# Fitting a helical minibinder to a Kribbella anticodon binding domain protein

An arginine on one helix of the target offered a binder two things at once: a charged tip to pair with and a hydrocarbon stem to lean against. The target was the cysteinyl-tRNA ligase anticodon binding domain-containing protein from Kribbella, and the binder a 73-residue minibinder. All structures were modeled, and the effects on binding are estimates that no experiment has tested.

Target sequence: MTVPRVKVAVAFLDGKEIVLQDATSRELARERHDQLKSEAKRIPAAFRAHGYPWSDSGDPHESEFRRWVEGDPDLSPAANALLRARSKAFDQGDKGKADLRELRTDLSNLGYSVKDKDKKQYWRATT

Starting binder: SIREAFNEFIDAAYEGAQEMKDELKELAEESGDDPLIRLLIDFVAEFIIALLILRIEFNIFMDEYERRRRRRR

Co-folded model of the target and the binder:
């Protein structure tokens, strides 16, 4: 590649997705692997062979996530508003999917990473 | 767009590699699990994973290229 390579600090599996993070724990990529079926077992060795630091234990920042509760005092008013907007977007089903992605980017710009599970939101600070 | 053309290329390569792997598996069954045919199956499986990695690397590269292009306007 003719441009400087973006530094990948860690790669791991998150369910049906491969996730790559940079040194500030920001998400660089998220790619589905479920179509690989049995060949998915080759993924860790393949990423290591390509020079990626692979985590067999998943997201190294997993323990930093906290469940978001409306009006969380540990979050700025702007972050709470973005998470509130994401909560409403979950209720809109497919119509809300673009908003969920866009609001994730907005939260990332404020220095937060978000994780969704069963329409519940979890957050952590990045850096 | 460049992204679309690249992803279409990768999709076509993935489909062709899967068909080749399926054909090789049939040959392995016919040959009583010939070690050479098993090696070829592993090679094609590794190629399929390499295509996935290439797609990921390309998308990261394109994200960075587009970000840098916005700054140089």
């Amino acid at each position: 590649m003719t441009v400087p390579r973006v530094k990948v600090a860690v790669a791991f599996l998150d369910g049906k997705e491969i996730v790559l993070q940079d040194a500030t724990s920001r998400e660089l990529a998220r790619e589905r692997h479920d179509q690989l079926k049995s060949e998915a077992k080759r993924i860790p060795a393949a990423f290591r062979a390509h020079g990626y630091p692979w985590s067999d234990s998943g997201d190294p920042h997993e323990s930093e996530f906290r469940r978001w509760v409306e009006g969380d005092p540990d979050l700025s008013p702007a972050a709470n508003a973005l998470l509130r907007a994401r909560s409403k977007a979950f209720d809109q089903g497919d119509k809300g999917k673009a908003d969920l992605r866009e609001l994730r980017t907005d939260l990332s710009n404020l220095g937060y990473s978000v994780k969704d599970k069963d329409k519940k939101q979890y957050w952590r600070a990045t850096t | 767009s460049i992204r679309e053309a690249f992803n279409e290329f990768i999709d076509a390569a993935y489909e062709g590699a899967q068909e080749m792997k399926d054909e090789l598996k049939e040959l392995a069954e016919e040959s009583g699990d010939d070690p050479l045919i098993r090696l070829l199956i592993d090679f094609v499986a590794e190629f399929i994973i390499a295509l996935l990695i290439l797609r990921i690397e390309f998308n990261i590269f394109m994200d960075e290229y587009e970000r840098r292009r916005r700054r140089r306007r």

The binder's second helix made most of the contacts, pairing Asp42 with that arginine, target Arg42, and laying Ile49, Leu52, Ile53, Ile56 and Ile60 along the site. Its first helix reached target Gln35 and Glu39. Each candidate was built from the best design so far and compared with it.

## The nonpolar face of the second helix

A50T+I56N+I60Q came out far behind in the prediction. Binder Ile56 had rested against target Leu20, Glu31 and Phe47, and Ile60 against Val6 and Ala29, while Ala50 had no regular partner. The candidate could not be placed reliably, plausibly because two polar amides suited this greasy surface poorly.

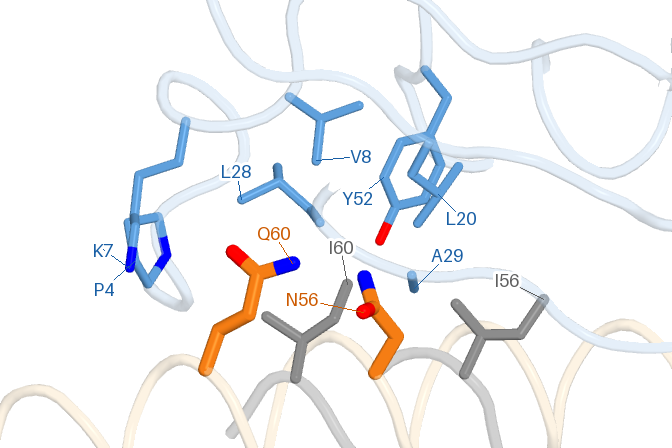
I56N and I60Q near target Leu20, Leu28 and Ala29, with old side chains gray, new ones orange and target residues blue. In every panel, a dashed line is a polar contact in that particular model; the text follows the consensus of the predictions, so the two can differ.

L52R+I53V+R55M was predicted to weaken binding severely. Binder Leu52 had touched target Ile18, Glu31 and Leu36, Ile53 had covered Ala46, Phe47 and His50, and Arg55 had paired with Glu31. No trustworthy complex emerged, though burying a charge while removing a salt bridge would be a likely cause.

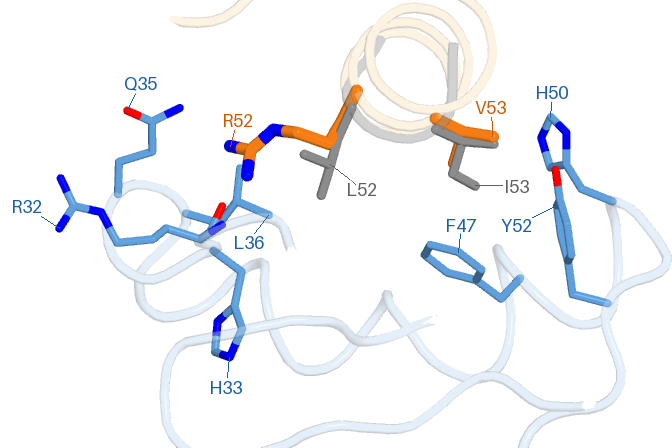
L52R and I53V, laid onto the earlier design's pose, near target Leu36, Phe47 and His50.

R55K+I56V+E64Q was predicted to be tolerated, without a gain. Binder Lys55 preserved the salt bridge to target Glu31, and Gln64 still touched target Val6. The smaller Val56 lost target Phe47 but held Leu20 and Glu31, suggesting some latitude in size for a nonpolar residue there.

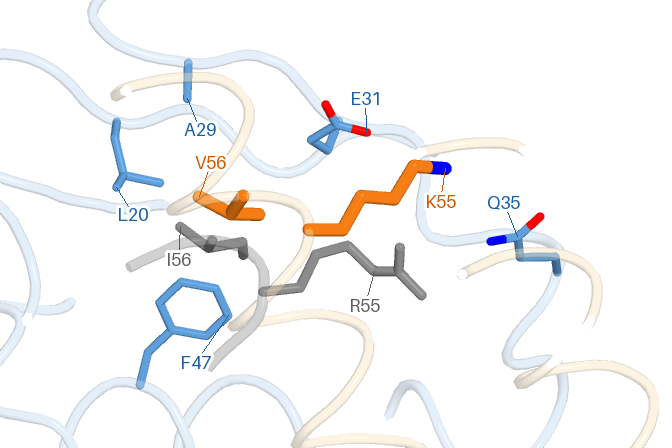
I56V and R55K beside target Leu20, Glu31 and Phe47.

With E57Y+I60K, the design was expected to be a much weaker binder. The substitutions removed the glutamate that hydrogen-bonded to target Tyr52 and put a charge where Ile60 had met target Val6 and Ala29. Either could have mattered, and the modeled placement was too uncertain to tell.

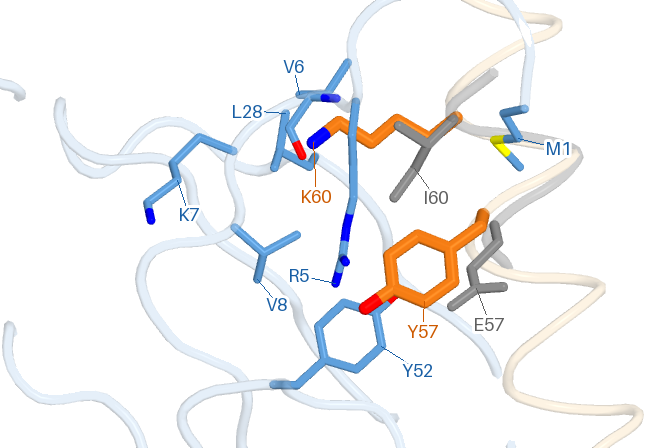
I60K and E57Y, superimposed on the earlier design's pose, near target Val6, Lys7 and Tyr52.

Y14N+L52W+E64D was predicted to diminish binding, leaving the starting design in place. On the first helix, Asn14 lost the tyrosine's hydrogen bond to the target Gln35 backbone. On the second, Asp64 hardly reached target Val6, and Trp52 spread across target Ile18, His33, Gln35 and Leu36. Binder Arg55 also lost its salt bridge, perhaps displaced by the large ring.

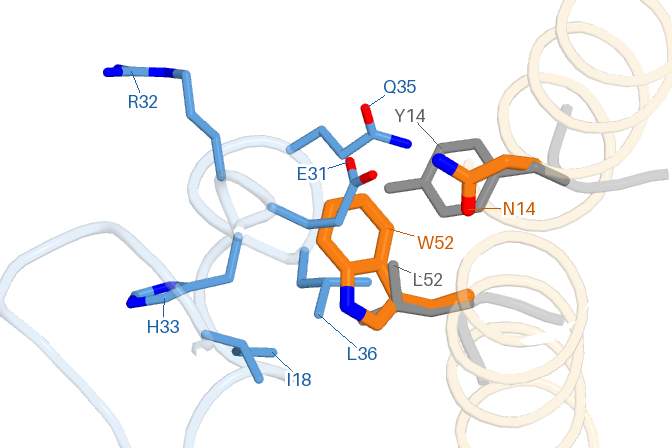
L52W and Y14N among target Ile18, His33, Gln35 and Leu36.

## Around the target helix bearing Arg42

I49L+R68E came out ahead in the prediction and became the best design so far. On the second helix, Leu49 kept target Arg42 and Ala46 while trading Leu36 and Glu39 for Ile43. Glu68 gave up the arginine's contact with target Pro4, and binder Glu57 gained a salt bridge to target Arg5. Leucine's shape and helix preference may have helped, as might less positive charge near the target's basic N-terminus, but neither substitution was tested alone.

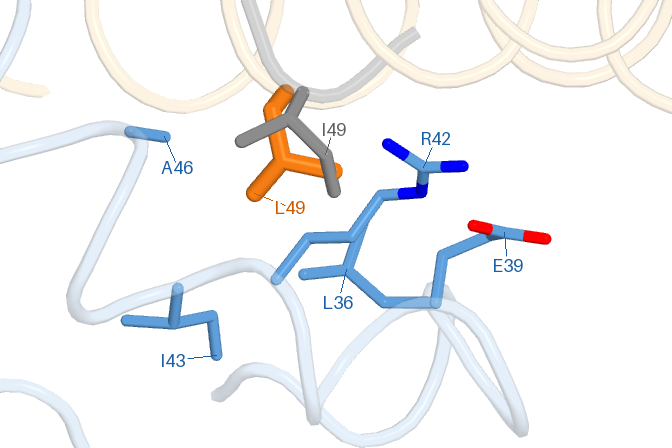
I49L against target Arg42, Ile43 and Ala46.

D42S+I56L was predicted to weaken binding. Binder Ser42 lost the salt bridge to target Arg42, and Glu57 parted from target Arg5. Leu56 added target Ala29 and Phe47 to the existing Glu31 contact, so the extra packing apparently did not repay the lost charge pairs.

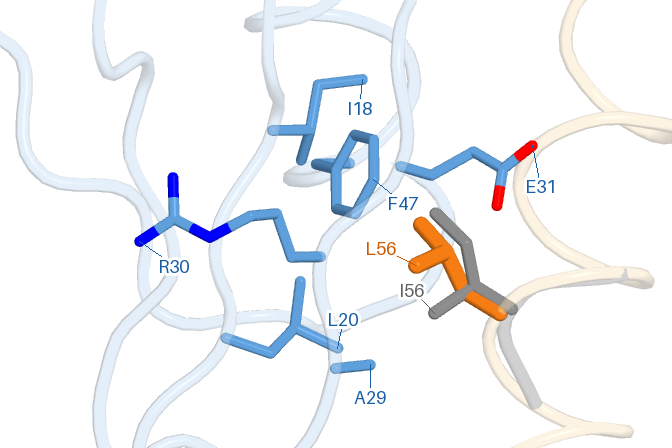
I56L near target Ala29, Glu31 and Phe47.

D11S+K25R, both on the first helix, left predicted binding about level and was not kept. Arg25 formed a salt bridge with target Glu39, which the lysine had only grazed, while Ser11 lost a marginal contact with target Gln35. The new pair brought no evident net benefit.

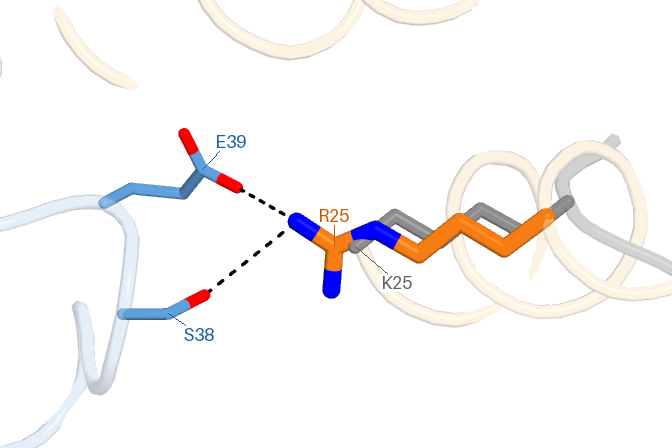
K25R beside target Ser38 and Glu39.

L49Y+N59Y+D63I was predicted to be highly damaging. Binder Leu49 had fitted against target Arg42, Ile43 and Ala46, whereas Asn59 and Asp63, farther along the helix, only skimmed target Glu31 and Leu28. Tyrosine may have been too bulky at 49, but there was no dependable complex to confirm it.

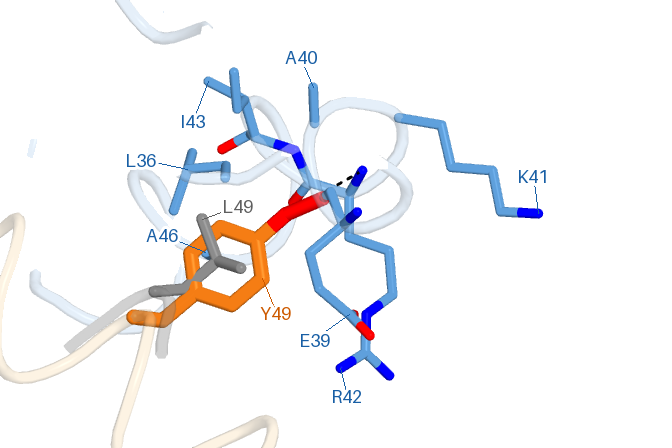
L49Y among target Leu36, Arg42, Ile43 and Ala46.

## The flanks of the second helix

I60Y+E68V came out roughly even in the prediction and was set aside. Like the isoleucine, Tyr60 lay against target Pro4 and Leu28, but it exchanged Ala29 for a hydrogen bond to Lys7. Binder Glu64 lost its salt bridge to that lysine, possibly offsetting the gain. Position 68 stayed clear of the target.

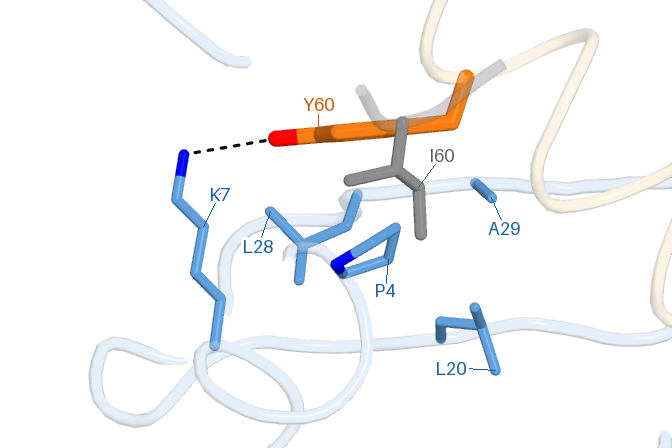
I60Y near target Pro4, Lys7 and Leu28.

D11L+A50F made little difference to predicted binding and was also dropped. Despite its size, binder Phe50 only brushed target His50, as alanine had, and Leu11 found no lasting partner. The added nonpolar surface seemingly had little to cover.

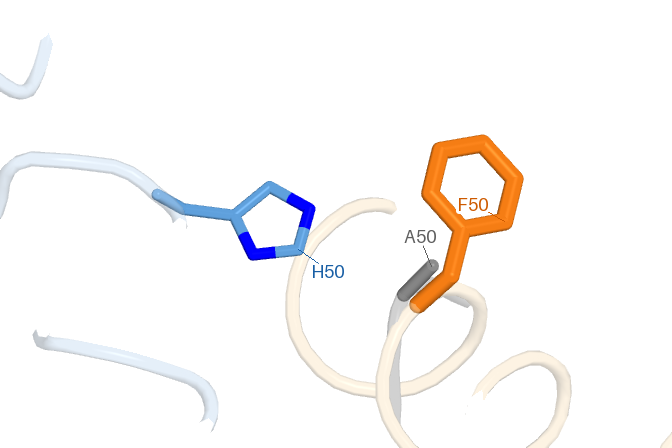
A50F beside target His50.

D42H+A45V+R55P was predicted to diminish binding sharply. Binder Val45 still touched target Arg42, but His42 lost the salt bridge to it, and Pro55 lost the one to target Glu31. Proline, which lacks a backbone NH, probably strained the second helix as well.

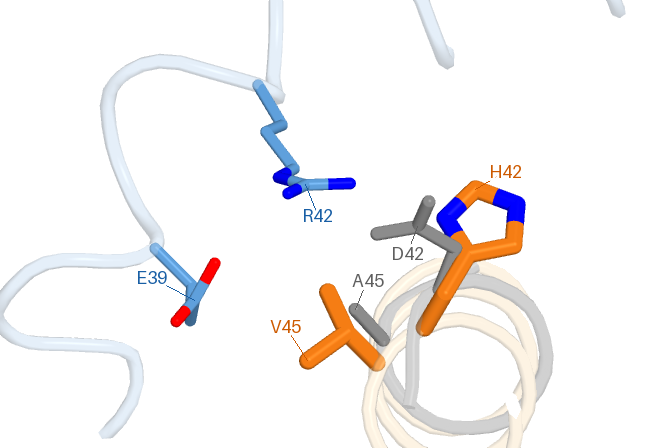
A45V and D42H next to target Glu39 and Arg42.

## The patch around target Gln35 and Glu31

Y14I+Q18N+R55K was predicted to strengthen binding and was carried forward. Binder Tyr14 had hydrogen-bonded to the backbone of target Gln35 and Leu36. Now Ile14 simply leaned on Gln35, while Asn18, a turn along the first helix, made a bond to that residue's backbone that Gln18 had not. Lys55 kept the salt bridge to target Glu31. Since R55K had appeared in a neutral candidate, the first-helix pair seemed the likelier cause, though it was never isolated.

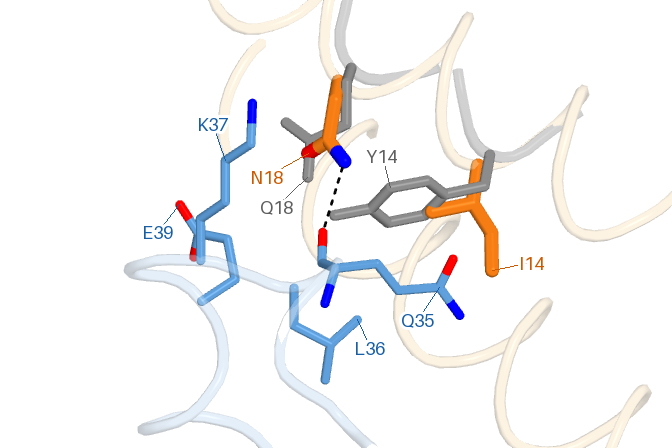
Y14I and Q18N near target Gln35 and Leu36.

K21R+K55Y+I56R fell far behind this new best design in the prediction. Binder Lys21 and Lys55 had paired with target Glu39 and Glu31, and Ile56 had touched target Ile18 and Glu31. The binding mode became uncertain. Arg21 conserved its charge, so suspicion fell on the charge removed at 55 and the one introduced at 56.

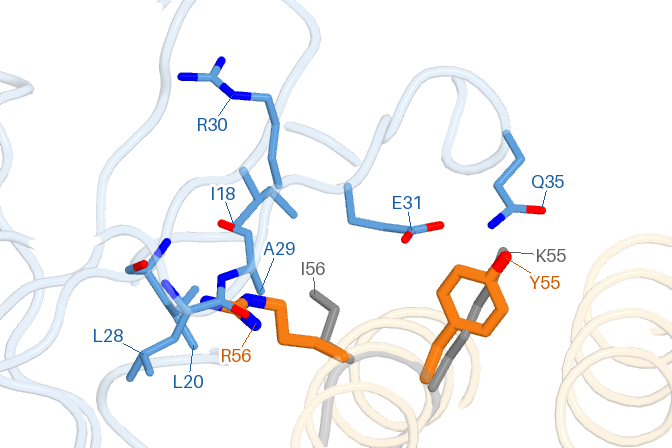
I56R and K55Y, placed on the earlier design's pose, near target Ile18, Leu20 and Glu31.

The I53V+K55H candidate was expected to be a weaker binder. Val53 held target Phe47 and His50 but no longer reached Ala46. His55, likely mostly uncharged, touched target Glu31 without a salt bridge. Both losses could have contributed.

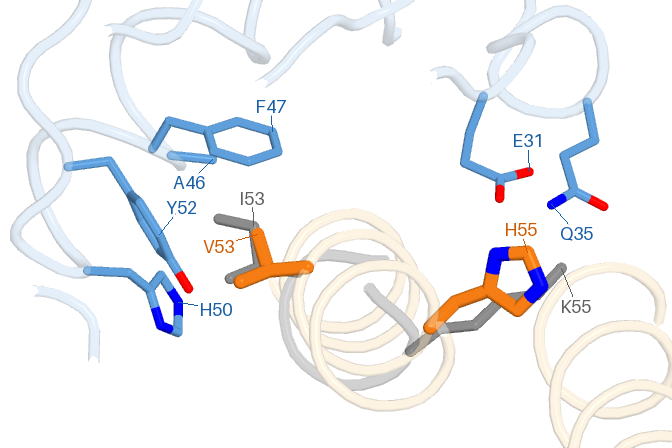
I53V and K55H beside target Glu31, Ala46, Phe47 and His50.

## The rim and the target's N-terminus

D11L+D22E was predicted to be neutral and was not adopted. On the first helix, Leu11 stayed at the fringe of target Gln35, and Glu22 lost a faint contact with target Lys37, consistent with both positions being peripheral.

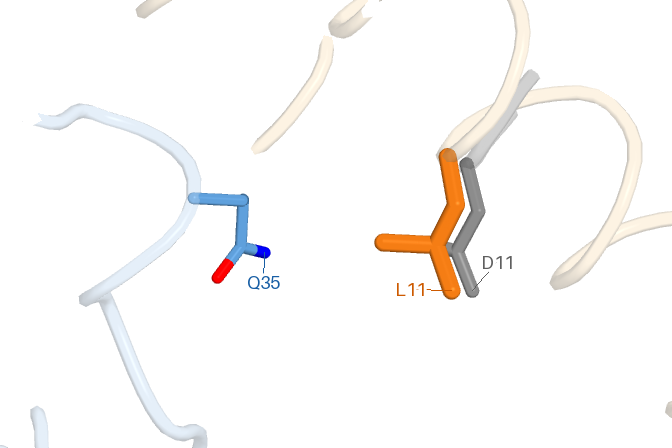
D11L near target Gln35.

E46H+F61Q left the prediction essentially unchanged and was not retained. On the second helix, His46 scarcely met target Arg42, like the glutamate before it. Gln61 swapped the phenylalanine's contact with target Thr2 for hydrogen bonds to the Pro4 and Val6 backbone. Binder Glu64 lost its salt bridge to target Lys7, perhaps canceling any benefit.

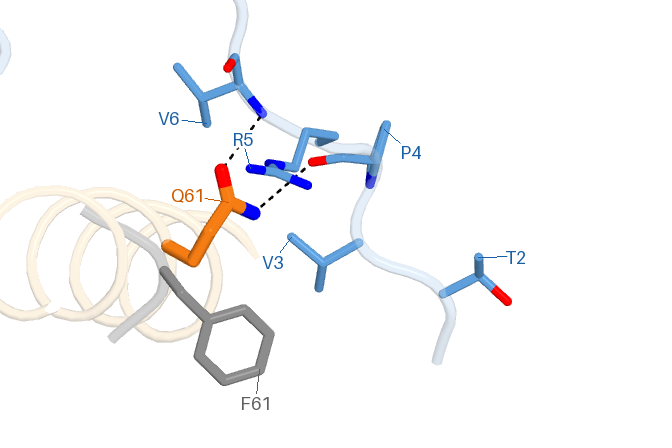
F61Q alongside target Thr2, Pro4, Arg5 and Val6.

## The interface as a whole

The best design overall carried Y14I+Q18N+I49L+R55K+R68E. It came out far ahead of the start in the prediction, with a confidently modeled interface.

Final binder: SIREAFNEFIDAAIEGANEMKDELKELAEESGDDPLIRLLIDFVAEFILALLILKIEFNIFMDEYERERRRRR

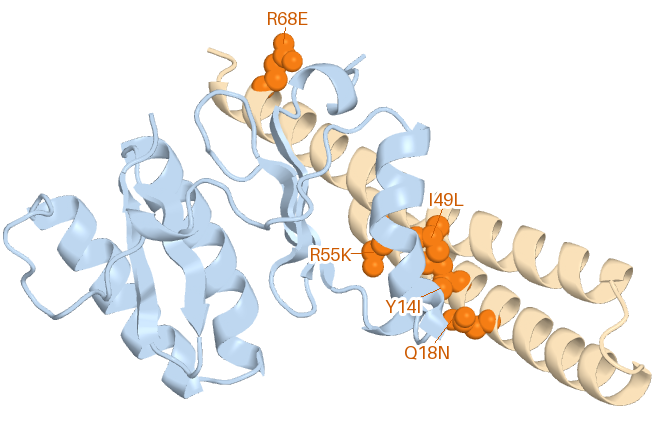
The final complex, with the target pale blue, the binder pale orange and side chains that differ from the start as orange spheres.

The predictions favored a nonpolar stripe on the binder's second helix: Leu49 against target Leu36, Arg42, Ile43 and Ala46, Leu52 against target Leu36, and Ile53 against target Ala46, Phe47 and His50. Isoleucines at 56 and 60 continued the stripe, with valine tolerated at 56 and tyrosine at 60.

Around it, they favored complementary charges: binder Asp42 for target Arg42, lysine or arginine at 55 for target Glu31, and Glu57 for target Arg5 and Tyr52. On the first helix, the preferred design set Ile14 and Asn18 against target Gln35, with basic residues at 21 and 25 facing target Glu39.

Candidates fared worse in the predictions when they put polar or charged residues in the stripe, placed large rings at 49 or 52, shortened Ile53, or removed the charge at 42, 55 or 57. All those changes came with others, so they are patterns to avoid rather than proven individual causes.